Scientist: How does a small protein hold onto a mostly helical surface where greasy side chains sit among polar and charged ones? That is the problem posed by this site on vacuolar protein sorting-associated protein 28 from Basidiomycota.

The target is: MDHPAALHRIQVGVPATVEHSSEAGPETAKWVAETTQWFITFADALKLGMRAKDQLHPHLQELVTSYARFKGSKDWEGRSKMVGWLITLNGMKASEQLTEEQVRQLSFDIEHAYGEFLRSLSSKEDHS

The starting 64-residue minibinder is: QLLEEEFNEVVESAVDYILNSGGLSISEKLRAIVKIVAIIYRPYRRRLFYRIELERRRRRRRRR

The predicted pose of the binder on its target:
């Protein structure tokens, strides 16, 4: 059986438990880093003209998975919109492409969710 | 692969550095993490998209 001290320093992935503690926990910081990475990846994929399901779906899946790991995100408008897009992409064939209108709306929804995510970081300082 | 592992280590080091900074509030630390991840991730993102495009091109050629 492993010693608890060795296991303790590595186990990250437990959802953030203290939303506005006086210190940012390593778990929260790691989640912020991961979620930021996936937001940037997906937004840039759209800007580079990726429109096909097989180009977009893996990136959106990673983003939604990371984003939803934070329990507080279930009240965010951006979460429900990104989940809706994931459902839309899931129903598409691999090479099927989003329409121009869908890409515009998806880009808007991602920017909205990113802004919501960023504002949530300020809320962790403030009283609820 | 090795590049992904190096990226993760750099990010972890940057996060540790920011968390140990004494002059920042919690909000400032989290926002600093957002900014530094965006900067560090740029070259990695470029390689990721290149690999995805190469894979799509190989599928088209192999399909024949």
């Amino acid at each position: 059986m492993d010693h608890p001290a060795a296991l303790h320093r590595i186990q990250v992935g437990v959802p953030a438990t203290v939303e506005h503690s006086s210190e940012a926990g390593p778990e929260t910081a790691k989640w912020v880093a991961e979620t930021t990475q996936w937001f940037i990846t997906f937004a840039d994929a759209l800007k580079l003209g990726m429109r096909a399901k097989d180009q977009l779906h893996p990136h959106l899946q990673e983003l939604v998975t990371s984003y939803a790991r934070f329990k507080g995100s279930k009240d965010w408008e951006g979460r429900s919109k990104m989940v809706g897009w994931l459902i839309t992409l899931n129903g598409m064939k691999a090479s099927e492409q989003l329409t121009e209108e869908q890409v515009r709306q998806l880009s808007f929804d991602i920017e909205h969710a990113y802004g919501e995510f960023l504002r949530s970081l300020s809320s962790k300082e403030d009283h609820s | 692969q090795l590049l992904e592992e190096e990226f993760n280590e750099v990010v972890e080091s940057a996060v540790d550095y920011i968390l140990n900074s004494g002059g920042l509030s919690i909000s400032e630390k989290l926002r600093a993490i957002v900014k530094i991840v965006a900067i560090i991730y740029r070259p990695y993102r470029r390689r990721l998209f290149y690999r995805i495009e190469l894979e799509r091109r190989r599928r088209r050629r192999r399909r024949r």

Colleague: Every structure and binding outcome here is computed, not measured. Each design edits the binder and is compared with the baseline, the best design so far. The starting binder has no reliably predicted placement on the target.

Scientist: Will I26H+R45H, both in the binder's second helix, let it engage the target more strongly?

Colleague: No, about as strongly, by prediction. Histidines replace a greasy isoleucine and a charged arginine, but the binder still finds no definite position. The baseline stays.

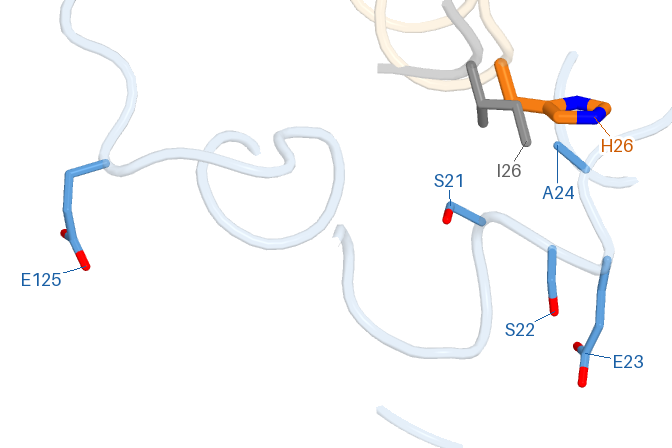
I26H near target S21, S22, E23, A24 and E125, with the old side chain gray, the new one orange and the target's residues blue. Each close-up shows one of several predicted models, with close polar atoms joined by dashes; some don't hold up in repeat predictions, and the text doesn't count them.

Scientist: How does E53L, further along that helix, fare?

Colleague: About equally, in the model. Trading an acid for a hydrophobic side chain leaves the placement uncertain, so E53 remains.

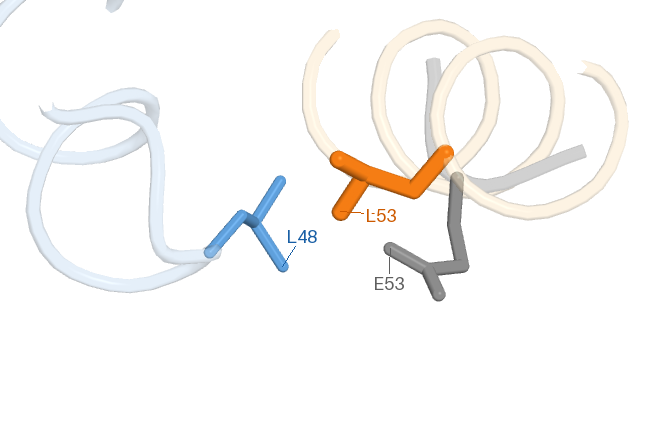
E53L near target L48, with the old binder laid onto the new pose.

Scientist: Does binding drop with F7M+V37I, one edit in each helix?

Colleague: No, it is expected to hold steady. Both swaps keep a hydrophobic side chain while changing its shape, and neither version docks convincingly. The baseline is unchanged.

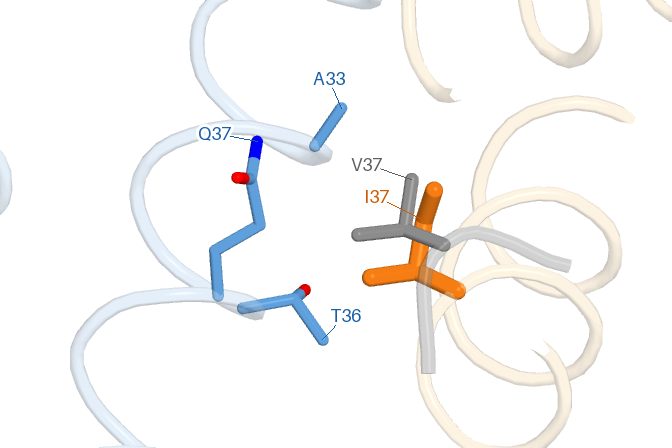
V37I beside target A33, T36 and Q37.

Scientist: How does L48A, in the second helix, bind?

Colleague: Much as the baseline does, in the prediction, and it isn't kept. Alanine removes most of the side chain, but without a settled interface this says little about what the position needs.

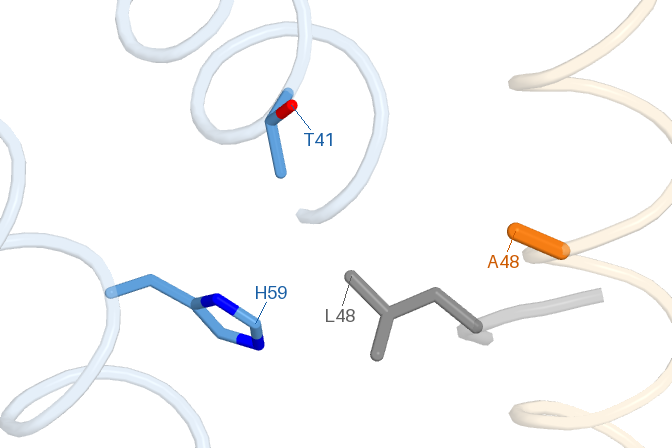
L48A beside target T41 and H59.

Scientist: Will L30V+R45Y, on the same helix, strengthen the hold?

Colleague: No, the predicted hold is weaker. One edit shortens a hydrophobic side chain and the other trades a charge for a ring. There are no trustworthy contacts to explain the loss, and both are dropped.

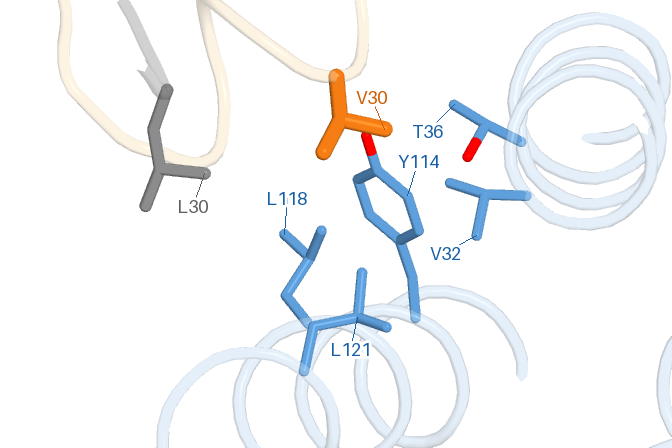
L30V near target V32, T36, Y114, L118 and L121, with the old binder laid onto the new pose.

Scientist: How does Y41W, midway along the second helix, fare?

Colleague: Better, by prediction, and the binder now has a credible pose. Its W41 lies against target Q37 and I40 and hydrogen-bonds to target T41. Tryptophan offers a broad ring system with an NH donor, which plausibly suits this partly polar, partly greasy patch. This design becomes the baseline.

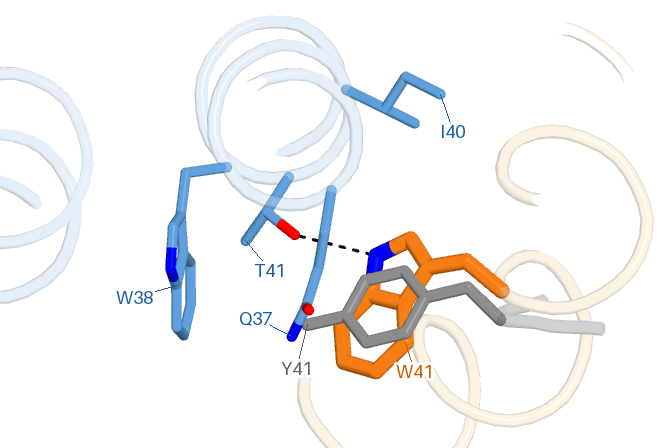
Y41W among target Q37, W38, I40 and T41.

Scientist: Does binding drop with R45M+F49W, just beyond that tryptophan?

Colleague: Yes, predicted binding drops. Binder R45 forms a salt bridge with target D44, whereas methionine only rests against target T41. Binder F49 touches target T41, D44, A45, L48 and M50. Tryptophan there gives up D44, reaches H59 and hydrogen-bonds to the T41 backbone, while binder E53 gains a hydrogen bond to target Q55. Losing the charge pair may outweigh those additions, though either edit could be responsible. Neither is kept.

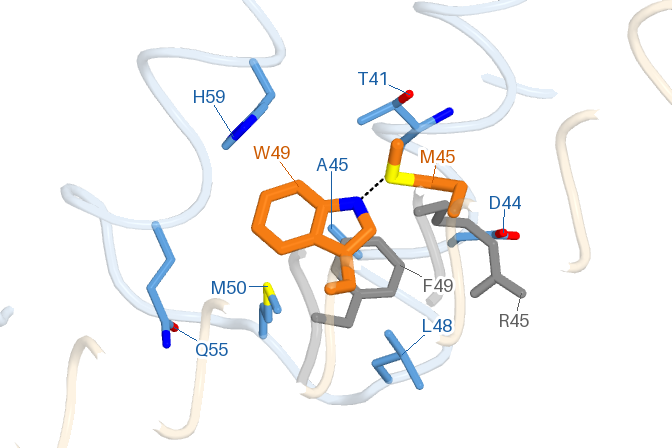
F49W and R45M with target T41, D44, A45, L48, M50, Q55 and H59.

Scientist: How does V11R+R31F, one edit per helix, bind?

Colleague: Far more tightly than the baseline, as modelled. Binder V11 only grazes target A33, while arginine lies along A33 and E34 and hydrogen-bonds to Q37. At binder position 31, arginine's hydrogen bond to target S122 gives way to a phenyl ring against L118, L121 and S122.

Binder V15 and L30 also gain contact with target A29, and binder L19 with target P26, although binder I33 leaves target V32. It looks like a better match in both places, a long polar chain reaching polar partners and a ring covering leucines, but this design cannot divide the credit. Both edits join the baseline.

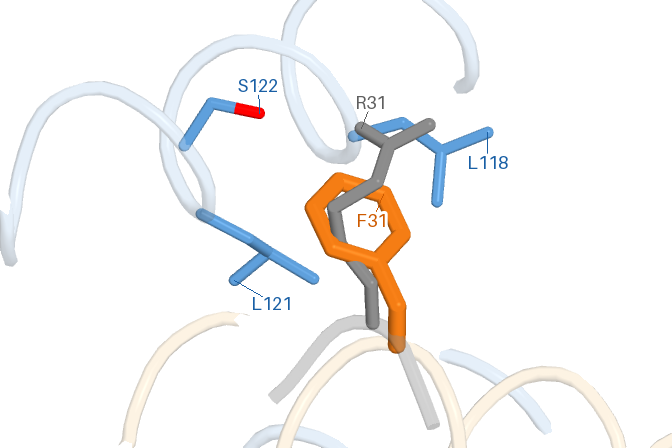
R31F against target L118, L121 and S122.

Scientist: Will V15T+V37L engage the target more strongly?

Colleague: No, less strongly, by prediction. Binder position 15, in the first helix, still touches target A29, and position 37 still touches target A33, T36 and Q37. The unchanged partners don't explain the decline. A hydroxyl may sit poorly against alanine, or leucine may fit less neatly. Both valines stay.

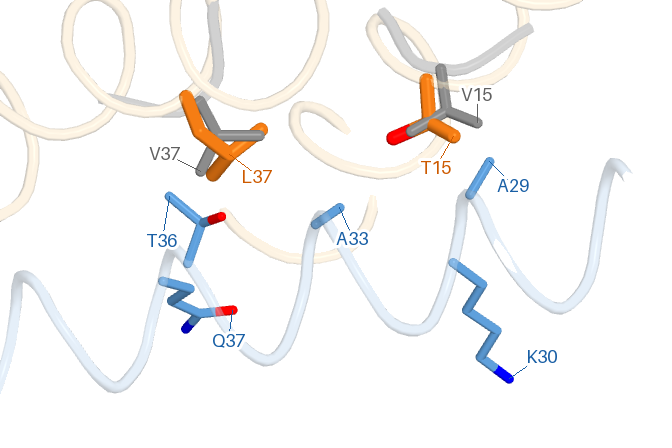
V37L and V15T near target A29, K30, A33, T36 and Q37, with the old binder laid onto the new pose.

Scientist: How does R45V+L48I fare?

Colleague: Far worse, in the model. Valine touches target T41 and D44 but cannot make arginine's salt bridge. Binder L48 rests on target W38 and H59, whereas isoleucine, which branches closer to the backbone, makes no lasting contact. Binder F49 also loses target D44.

Binder R42 picks up a salt bridge to D44 and binder W41 hydrogen-bonds to the target's Q37 backbone, evidently without making up the difference. Lost packing, a displaced charge pair and the lower helix propensity of both replacements could all contribute. The baseline stands.

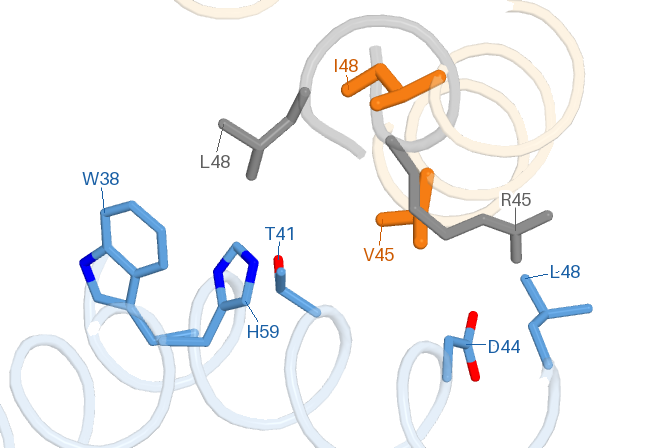
R45V and L48I with target W38, T41, D44, L48 and H59.

Scientist: Does binding drop with L30F+R42I?

Colleague: Yes, it is predicted to drop. Phenylalanine keeps leucine's contacts with target T28, A29, V32 and L121 and adds K124, and binder S25 gains a hydrogen bond to target E125. Binder position 42 has no consistent target partner before or after. These contacts don't account for the result, but they show that touching more residues needn't help. Neither edit is carried forward.

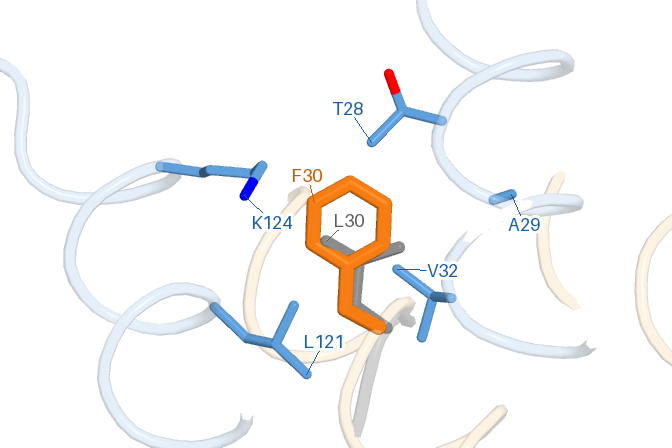
L30F among target T28, A29, V32, L121 and K124.

Scientist: How does F7N+W41Q bind?

Colleague: Far more weakly, in the prediction. Binder F7 lies against target Q37, and asparagine loses that contact. Glutamine at position 41 still touches Q37, adds target I40 and keeps the hydrogen bond to T41, yet the pose shifts. Binder L48 leaves target H59 and meets D44, A45 and L48, binder L30 loses target A29, and binder F49 loses target T41. I infer that aromatic bulk at one or both positions helps seat the binder in a way the hydrogen bond alone cannot. Both rings stay.

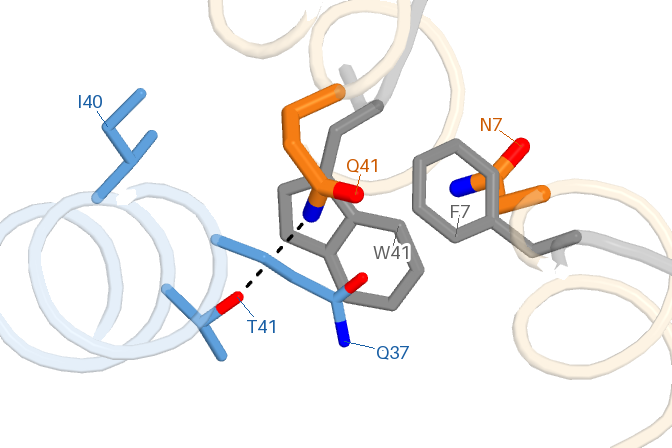
W41Q and F7N beside target Q37, I40 and T41.

Scientist: Will F31A let the binder engage more strongly?

Colleague: No, less strongly, as computed. The ring covers target L118, L121 and S122, and alanine keeps none of those contacts. This single edit isolates a contribution from binder F31, probably through burial of the leucine surface. Phenylalanine is retained.

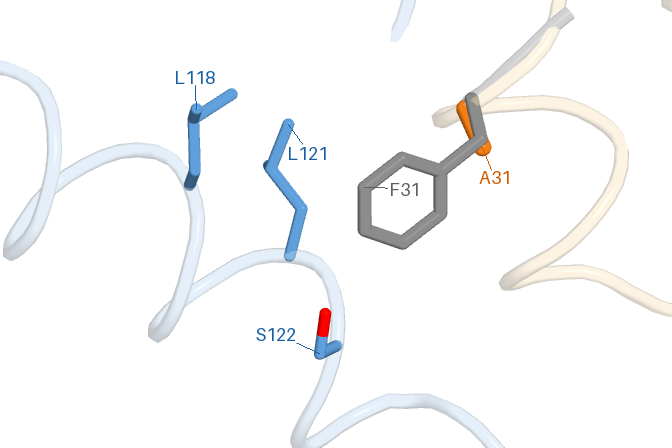
F31A opposite target L118, L121 and S122.

Scientist: How does R11H fare?

Colleague: Far worse, by prediction. Histidine still touches target A33 but loses arginine's contact with E34 and its hydrogen bond to Q37. Binder V15 and L30 also come away from target A29. Arginine's reach seems to secure the neighboring packing, and its positive charge may suit the acidic E34. Like the earlier valine, histidine is shorter and mostly uncharged. R11 remains.

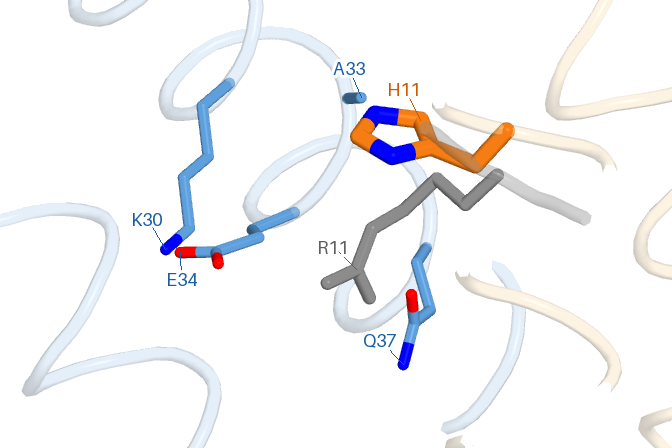
R11H near target K30, A33, E34 and Q37.

Scientist: Does binding drop with V37I+L48P?

Colleague: Yes, modelled binding falls steeply. Isoleucine keeps valine's partners, target A33, T36 and Q37, while proline loses leucine's hold on target W38 and H59. Proline also lacks the backbone NH that a helix uses for hydrogen bonding, making it the likelier culprit, though the edits aren't separated here. The earlier tolerance of V37I and L48A is weak evidence, since those designs had no settled pose. The baseline is unchanged.

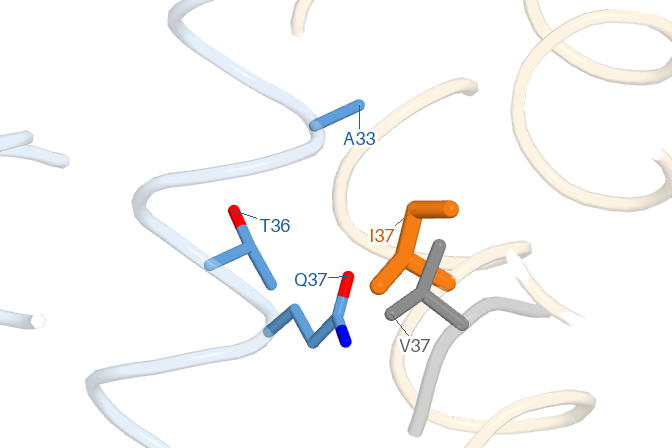
V37I with target A33, T36 and Q37.

Scientist: How does I26F+R61L, at opposite ends of the second helix, bind?

Colleague: More tightly than the baseline, in the prediction. Binder I26 has no regular target partner, but phenylalanine lies against target G25 and T28, where glycine's lack of a side chain may leave room for a flat ring. Binder position 61 makes no sustained contact as either arginine or leucine. Binder L30 also gains target K124, and binder E53 hydrogen-bonds to target Q55. The ring offers the more direct explanation, although R61L may contribute. Both edits are kept.

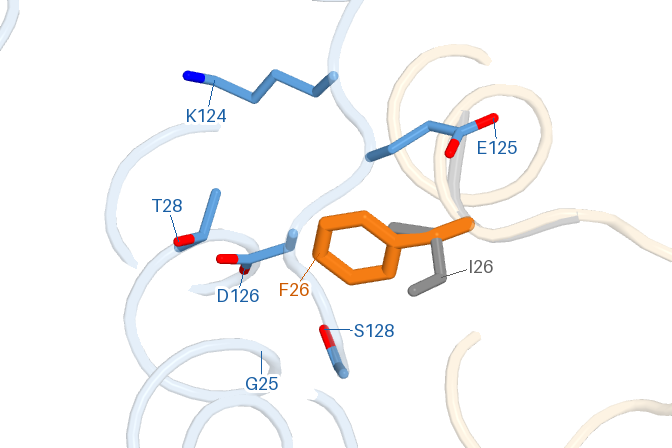
I26F near target G25, T28, K124, E125, D126 and S128.

Scientist: Which design comes out best overall?

Colleague: That one, carrying V11R+I26F+R31F+Y41W+R61L. It is predicted to bind far better than the start, with a confidently modelled interface.

Its sequence is: QLLEEEFNEVRESAVDYILNSGGLSFSEKLFAIVKIVAIIWRPYRRRLFYRIELERRRRRLRRR

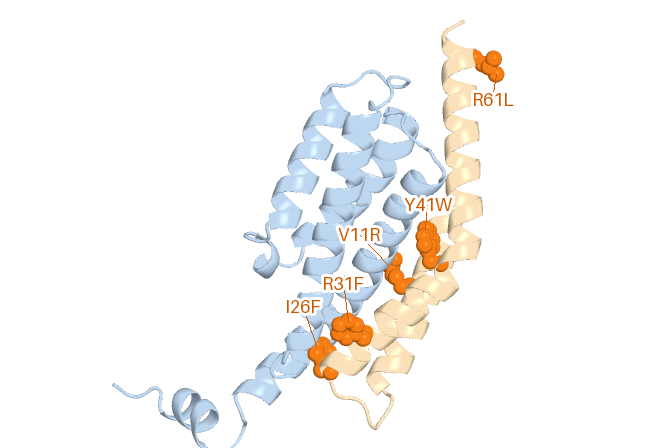
The whole final complex, with the target pale blue, the binder pale orange and side chains that differ from the start as orange spheres.

Scientist: So what does this target want from a binder?

Colleague: The predictions favor a long hydrophobic face with polar groups placed to meet specific partners. The clearest evidence is for three binder positions: a long, positive hydrogen-bond donor at 11 for target E34 and Q37, an aromatic ring at 31 over target L118 and L121, and tryptophan at 41 across target Q37, W38, I40 and T41.

With less certainty, because their edits come in pairs, the models favor phenylalanines at binder 7, 26 and 49, valines at 15 and 37, leucine at 30, leucine at 48 against target W38 and H59, and arginine at 45 opposite target D44. Binder R56 and R59 also form salt bridges with target D54, though no edit tests them.

The predictions argue against shortening R11, stripping rings from the interface, removing the charge at 45, putting proline in the contacting helix, or assuming that a bigger side chain with more contacts fits better.